The starting design was a 123-residue nanobody (VHH) modelled against ammonia monooxygenase, possibly a single domain of it. Its three complementarity-determining regions (CDRs) lay across the target's strands and adjoining loops.

Target sequence: MSGFVRLSPVLERSGDKIFFECPGCQMLHGINVESDAYPRWTWNGSVDRPTFQPSVLVRYPWRLLASGEREQVTCHSFVTDGRIQFLDDCTHALAGQTVDLPELES

Starting nanobody: EVQLVESGGGLVQPGGSLRLSCAASGFTFSRFFMGWFRQAPGQEREFVALISNTGDITDYSDSARGRFTISRDNAKNTVYLQMNSLKPEDTGVYFCAALIPGVYGGDYETLYWGQGTQVTVSS

Modelled complex:
């Protein structure tokens, strides 16, 4: 991989995928907008205020809690008009909130 | 430019220990899960261990669980694999990888690979 191409303060591309920073996970999420591979997202073509459909669901390995219980770690969101709306099934602190997509580190 | 540089491999007797290190540069290390994979000659690269970006989630292959420990130091941009109770079956090239979780239940996507370090366990 030759690295990322910056498209805007909030988006970058690597190969067939568009990446944005998820403030709930503090990680990049990469979505396929161009290839025939599934799943594929529709994109409004805006690099400054992107909309992607459908939702973005990321499931992590389960977390072992101090109690000994297991927790499925989940981030589930919609990206609309440059904002990220987290659904209530997220396991992070931004569940149920909508915030602006953060600027990517330069 | 992204670089992942593994070190710490070598020749060790069965039952011995090695500590692998992977120094990262050219990307925001603290934003990625990191993993270790290994490949024996004639075999596919197989998962060994992963650690979340903050270090609070770890996972291991069945063969590694209980013997290997993954850790990371985000201040040093380095991920480690402590390998104990080594067996000849652990022989192979060990690769460091920068990972992101798959969307819609997909497997972890490896964005960057290291070049590998050889581990040989033999008497």

Numbering is sequential along each chain rather than by an antibody scheme, and residues belong to the binder unless assigned to the target. All structures and effects described were computed, not measured, and may not reflect real binding.

CDR3 supplied much of the interface. Ile100 rested on target Phe19, Pro101 on target Met27, Val58 and Tyr60, and Val103 and Tyr104 on target Trp41. Tyr104 also made a backbone hydrogen bond with target Leu57. Salt bridges linked Arg31 to target Glu21 and Glu105, Asp56 to target Arg63, and Glu109 to target Lys17. Each variant was compared with the parent sequence, the best design up to that point.

## I100A

I100A shortened the CDR3 side chain that lay against target Phe19. The mutation was predicted to be detrimental, and the variant could not be placed reliably on the target. Alanine was probably too small to cover the aromatic ring. Ile100 was retained.

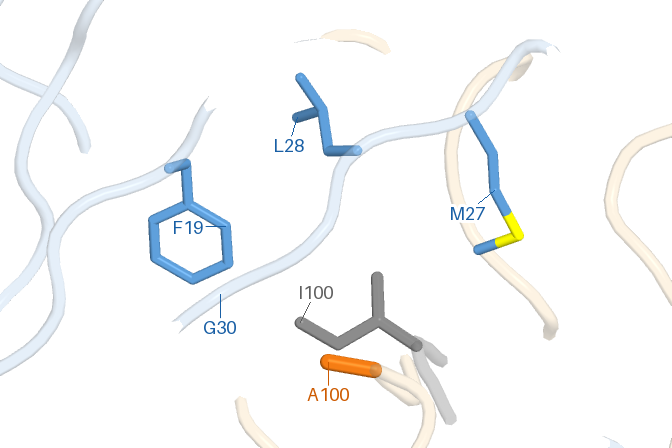
I100A is shown with target Phe19, Met27 and Leu28, with the old side chain in gray, the new one in orange and target residues in blue. Throughout, dashed lines are the polar contacts of just the one model drawn; the text goes by what most predictions agree on, which may be fewer bonds.

## P101V+L111Q

P101V+L111Q replaced the proline contacting target Met27, Val58 and Tyr60 and the leucine contacting target Phe4. The predicted outcome for binding was a decline. No dependable binding mode emerged, and the pair was dropped. Either loss of proline's rigidity or a polar amide at a hydrophobic contact could have been responsible.

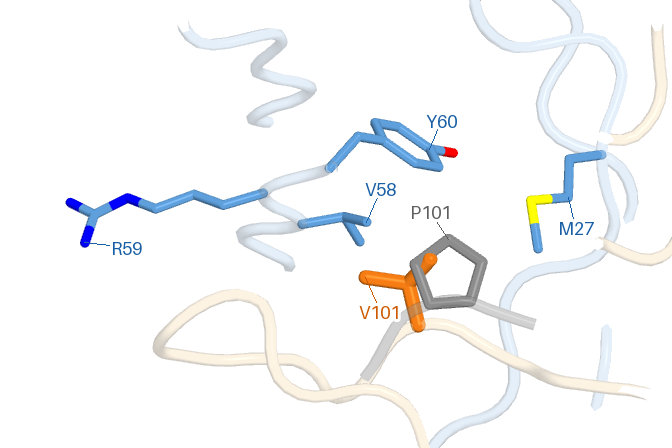
P101V is shown with target Met27, Val58 and Tyr60.

## L50S

L50S altered a CDR2 leucine that only grazed target Pro61. The computed effect on binding was neutral. Ser50 made no persistent target contact, suggesting that the original one had contributed little. The parent sequence was kept.

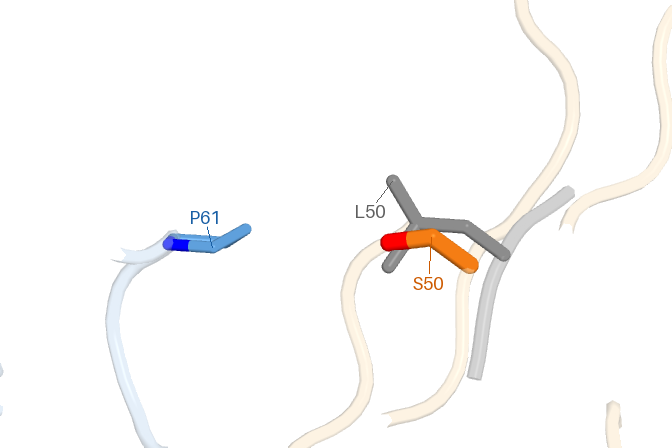
L50S is shown with target Pro61.

## R31K

R31K exchanged the CDR1 arginine that paired with target Glu21 and Glu105 for another basic residue. The prediction judged it beneficial. Lys31 kept the salt bridge to target Glu21 and packed against both that residue and target Gln26. Its slimmer side chain may have fitted better while preserving the charge. This variant became the parent sequence.

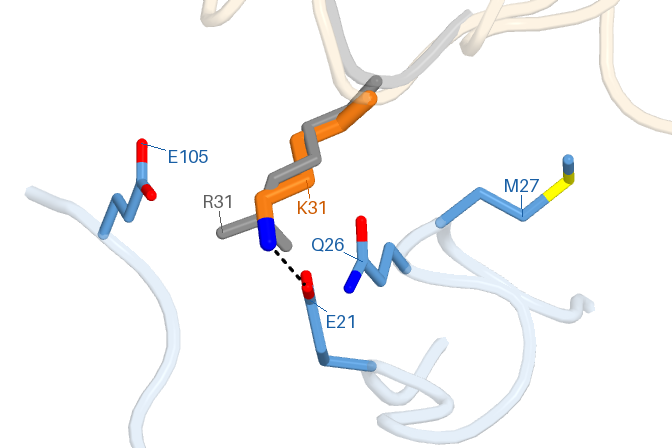
R31K is shown with target Glu21, Gln26 and Glu105.

## T110D

T110D put a negative charge at a CDR3 position with no stable target contact. The expected result was a decline in binding. Asp110 also stayed clear of the target, but contacts shifted elsewhere: Ile100 lost target Leu28, for example, while Phe32 gained target Phe4. An indirect effect on loop shape was possible, although the contacts gave no clear explanation. Thr110 was retained.

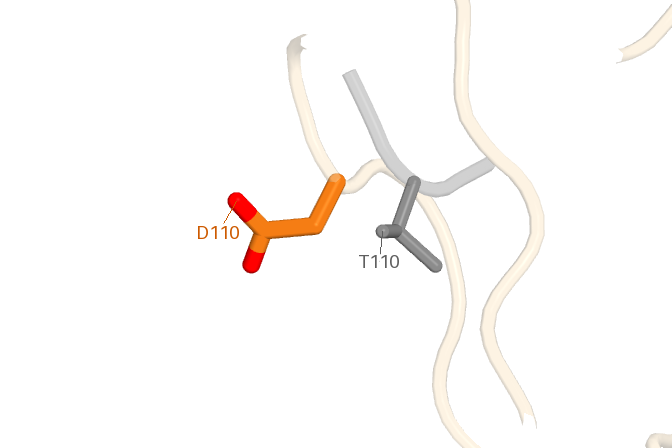
T110D is shown with no target residue near enough to be drawn.

## V103G+Y104R

V103G+Y104R replaced two CDR3 residues that leaned on target Trp41. Tyr104 also contacted and hydrogen-bonded to target Ser55 and Leu57. The predicted effect on binding was strongly negative, and no reliable complex was obtained. Removing one nonpolar side chain and putting a charge in place of an aromatic ring probably disrupted this patch, though the two contributions could not be separated. Neither mutation was kept.

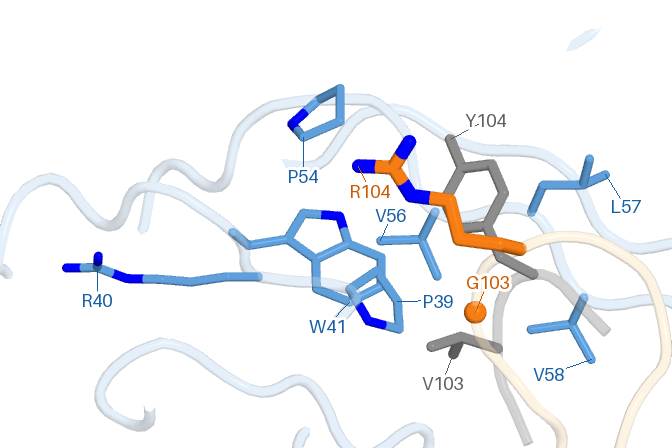
V103G+Y104R is shown with target Pro39, Trp41, Val56 and Leu57.

## I57S+T110D

I57S+T110D combined the earlier aspartate with a change to the CDR2 isoleucine lying along target Tyr60, Pro61, Trp62 and Arg63. The pair was computed to be inconsequential. Ser57 still touched target Pro61 and hydrogen-bonded to the backbone of target Trp62, while Asp110 remained unengaged. Since T110D alone had been unfavorable, the serine may have offset its cost in this setting. The parent sequence was unchanged.

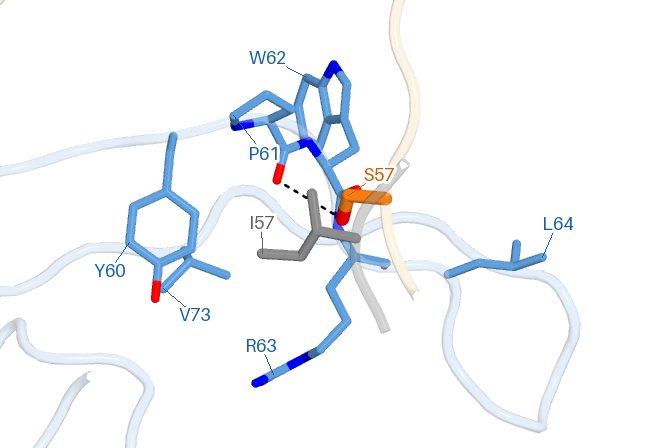
I57S is shown with target Tyr60, Pro61, Trp62 and Arg63.

## V103I+Y112H

V103I+Y112H enlarged the valine on target Trp41 and replaced the tyrosine on target Phe4, both in CDR3. The modelled outcome was a decline in binding. Ile103 reached target Val56 and Leu57 as well as Trp41, whereas His112 lay against target Ser2 instead of Phe4. Lost aromatic packing or crowding by isoleucine could each account for the result, and the variant was set aside.

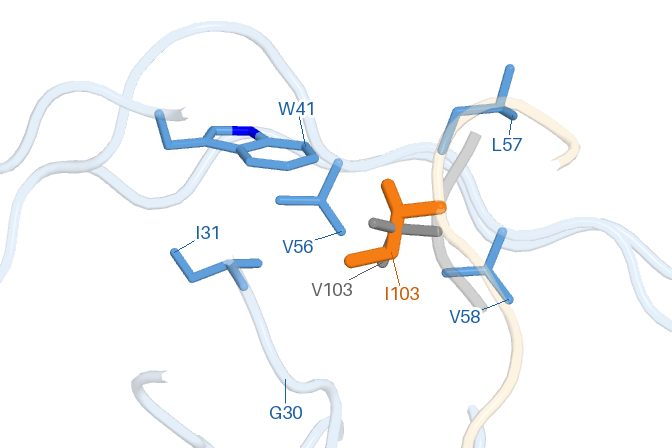
V103I is shown with target Trp41, Val56 and Leu57.

## P101L

P101L changed only the CDR3 proline seated against target Met27, Val58 and Tyr60. The expected effect on binding was neutral. Leu101 met the same residues, with some contacts gained and lost elsewhere. The site therefore appeared to accept another nonpolar side chain without requiring the proline ring, but the mutation was not carried forward.

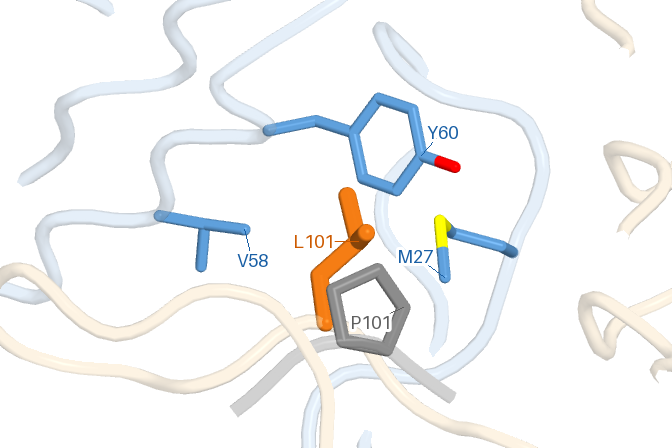
P101L is shown with target Met27, Val58 and Tyr60.

## G102P

G102P constrained the CDR3 backbone at a glycine that lightly brushed target Leu57 and Val58. The mutation was predicted to be inconsequential. Pro102 made only marginal contact with target Val58. Val103 gained packing against target Val56, while Glu109 and Leu111 lost theirs against target Lys17 and Phe19, respectively. The loop seemed able to adjust in this background, and Gly102 was retained.

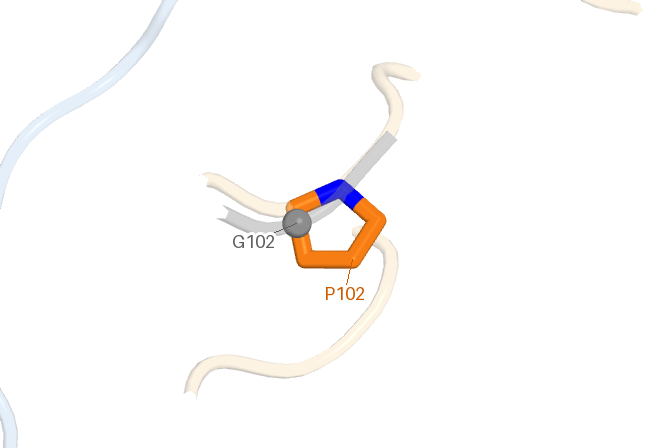
G102P is shown with no target residue within drawing range.

## E109R

E109R reversed the charge of the CDR3 glutamate that packed against target Lys17 and formed a salt bridge with it. The predicted outcome for binding was a steep decline, with no credible placement on the target. Arginine most likely turned an attraction into a repulsion. Glu109 stayed in the parent sequence.

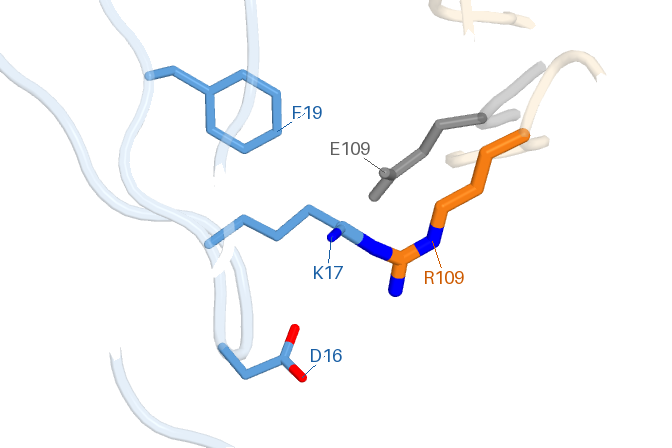
E109R is shown with target Asp16, Lys17 and Phe19.

## K31I+G102W

K31I+G102W replaced the lysine engaging target Glu21 and Gln26 and the glycine skirting target Leu57 and Val58. The computed effect on binding was strongly negative, and the complex could not be modelled with confidence. Isoleucine could not form the salt bridge, and tryptophan may have been too bulky beside the target strand. Either might have sufficed, and both were discarded.

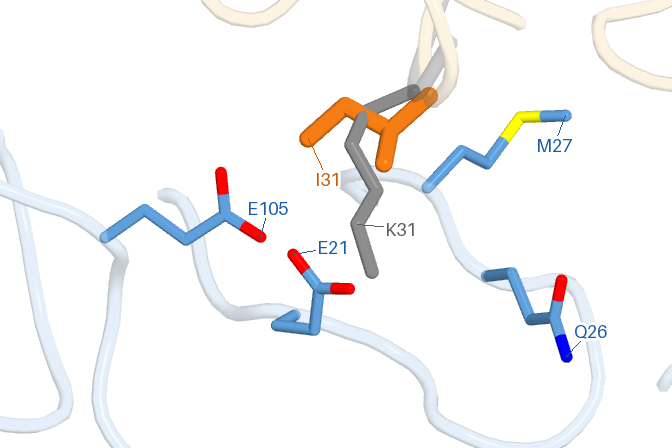
K31I, laid onto the earlier design's pose, is shown with target Glu21, Gln26 and Glu105.

## S30K+F33L

S30K+F33L altered two CDR1 residues: Ser30 had no lasting target contact, and Phe33 rested on target Met27 and Tyr60. The pair was predicted to be highly beneficial. Lys30 formed a salt bridge with target Glu105, and Leu33 kept only target Met27. Elsewhere, Phe32 gained target Phe4, Ser52 gained target Trp62, and the Thr58 backbone hydrogen-bonded to target Arg70, while Thr28 released target Glu105.

The added charge pair may have helped, and the smaller leucine may have let CDR2 settle differently, but neither mutation was tested alone. This variant became the parent sequence.

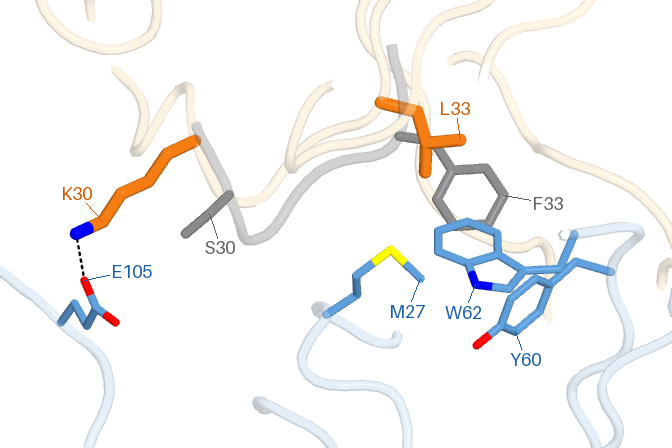
S30K+F33L is shown with target Met27, Tyr60, Trp62 and Glu105.

## G102P on the new parent sequence

G102P was applied again, with Gly102 now just reaching target Val58 and Arg59. The modelled outcome was a large decline in binding. Pro102 only skimmed the target, but CDR2 lost the contact of Ser52 with target Trp62 and those of Thr58 and Asp59 with target Arg70. A backbone restriction tolerated earlier may have been incompatible with the new seating. Glycine was kept.

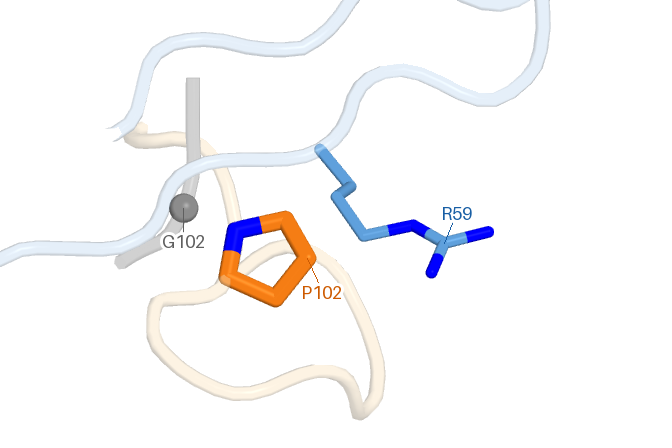
G102P is shown with target Arg59.

## I57S

I57S was tested alone, with Ile57 now lying against target Trp62 and Arg63. The predicted effect on binding was strongly negative. Ser57 touched only target Trp62, without the hydrogen bond seen in the earlier double mutant, and Asp107 lost its backbone bond to target Arg59. In this arrangement, serine apparently gave up packing with no polar compensation. Ile57 was retained.

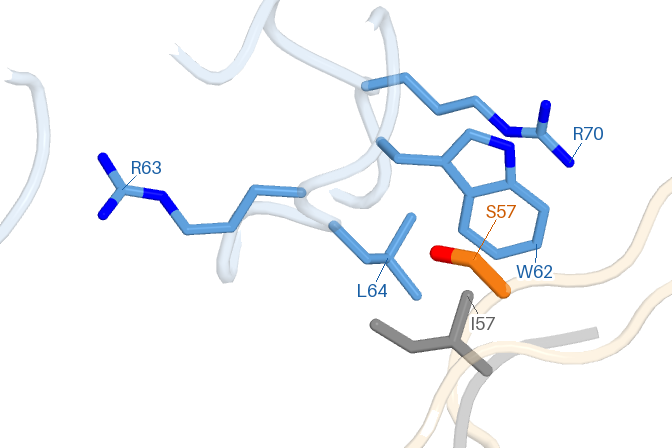
I57S is shown with target Trp62, Arg63 and Arg70.

## P101L+Y104R

P101L+Y104R replaced the proline on target Met27, Val58 and Tyr60 and the tyrosine that now lay on target Tyr38 and Pro39, its backbone bonded to target Leu57. The prediction rated the pair highly detrimental. Leu101 lost target Met27, Arg104 scarcely reached target Leu57, and Thr58 and Asp59 lost contacts with target Arg70. Y104R was the likelier cause, since P101L had been tolerated, although only in a different background. The variant was rejected.

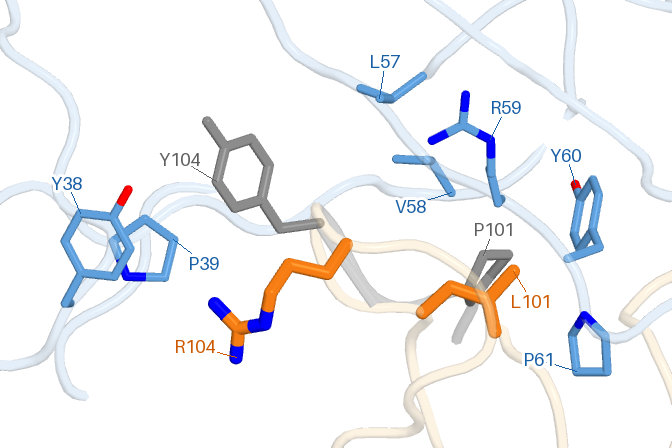
P101L+Y104R is shown with target Tyr38, Pro39, Leu57, Val58 and Tyr60.

## F32S+L111N

F32S+L111N placed polar residues where CDR1 had contacted target Phe4 and Leu28 and where CDR3 had contacted target Phe19. The expected outcome for binding was a sharp decline, and no trustworthy arrangement was found. The pair probably stripped nonpolar cover from this hydrophobic surface, with each mutation's share unknown. The parent sequence was kept.

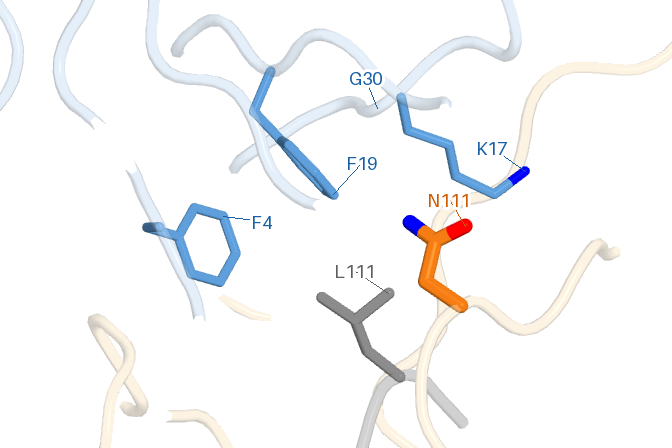
L111N is shown with target Phe4, Lys17 and Phe19.

## Resulting design and target preferences

The best design overall carried S30K+R31K+F33L. It was predicted to bind far better than the starting nanobody, with moderate confidence in its modelled interface.

Final sequence: EVQLVESGGGLVQPGGSLRLSCAASGFTFKKFLMGWFRQAPGQEREFVALISNTGDITDYSDSARGRFTISRDNAKNTVYLQMNSLKPEDTGVYFCAALIPGVYGGDYETLYWGQGTQVTVSS

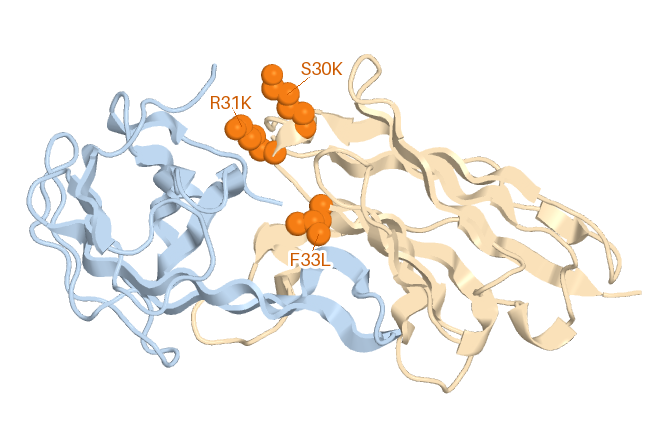
The whole final complex is shown with the target in pale blue, the binder in pale orange and the side chains of S30K+R31K+F33L as orange spheres.

The predictions favored nonpolar side chains over the target's hydrophobic surfaces. Ile100 and Leu111 covered target Phe19, while Phe27, Phe32 and Tyr112 met target Phe4. Leu33 and Pro101 lay on target Met27, Val103 on target Trp41 and nearby aliphatic residues, and Tyr104 on target Tyr38 and Pro39. A large aliphatic residue at position 57 suited target Trp62 and Arg63, and backbone hydrogen bonds from Tyr104 and Asp107 tied CDR3 to target Leu57 and Arg59.

They also favored complementary charges: lysines at positions 30 and 31 facing target Glu105 and Glu21, and an acidic residue at 109 facing target Lys17. Asp56 and Asp59 paired with target Arg63 and Arg70, although neither was varied.

The predictions argued against shrinking Ile100, reversing the charge at 109, introducing Asp110 alone and, on the evidence of paired mutations only, putting polar or charged residues at 32, 104 or 111. Proline at 102 and serine at 57 were tolerated in earlier variants but strongly disfavored once CDR2 engaged target Arg70, so the preferred arrangement called for keeping both Gly102 and Ile57.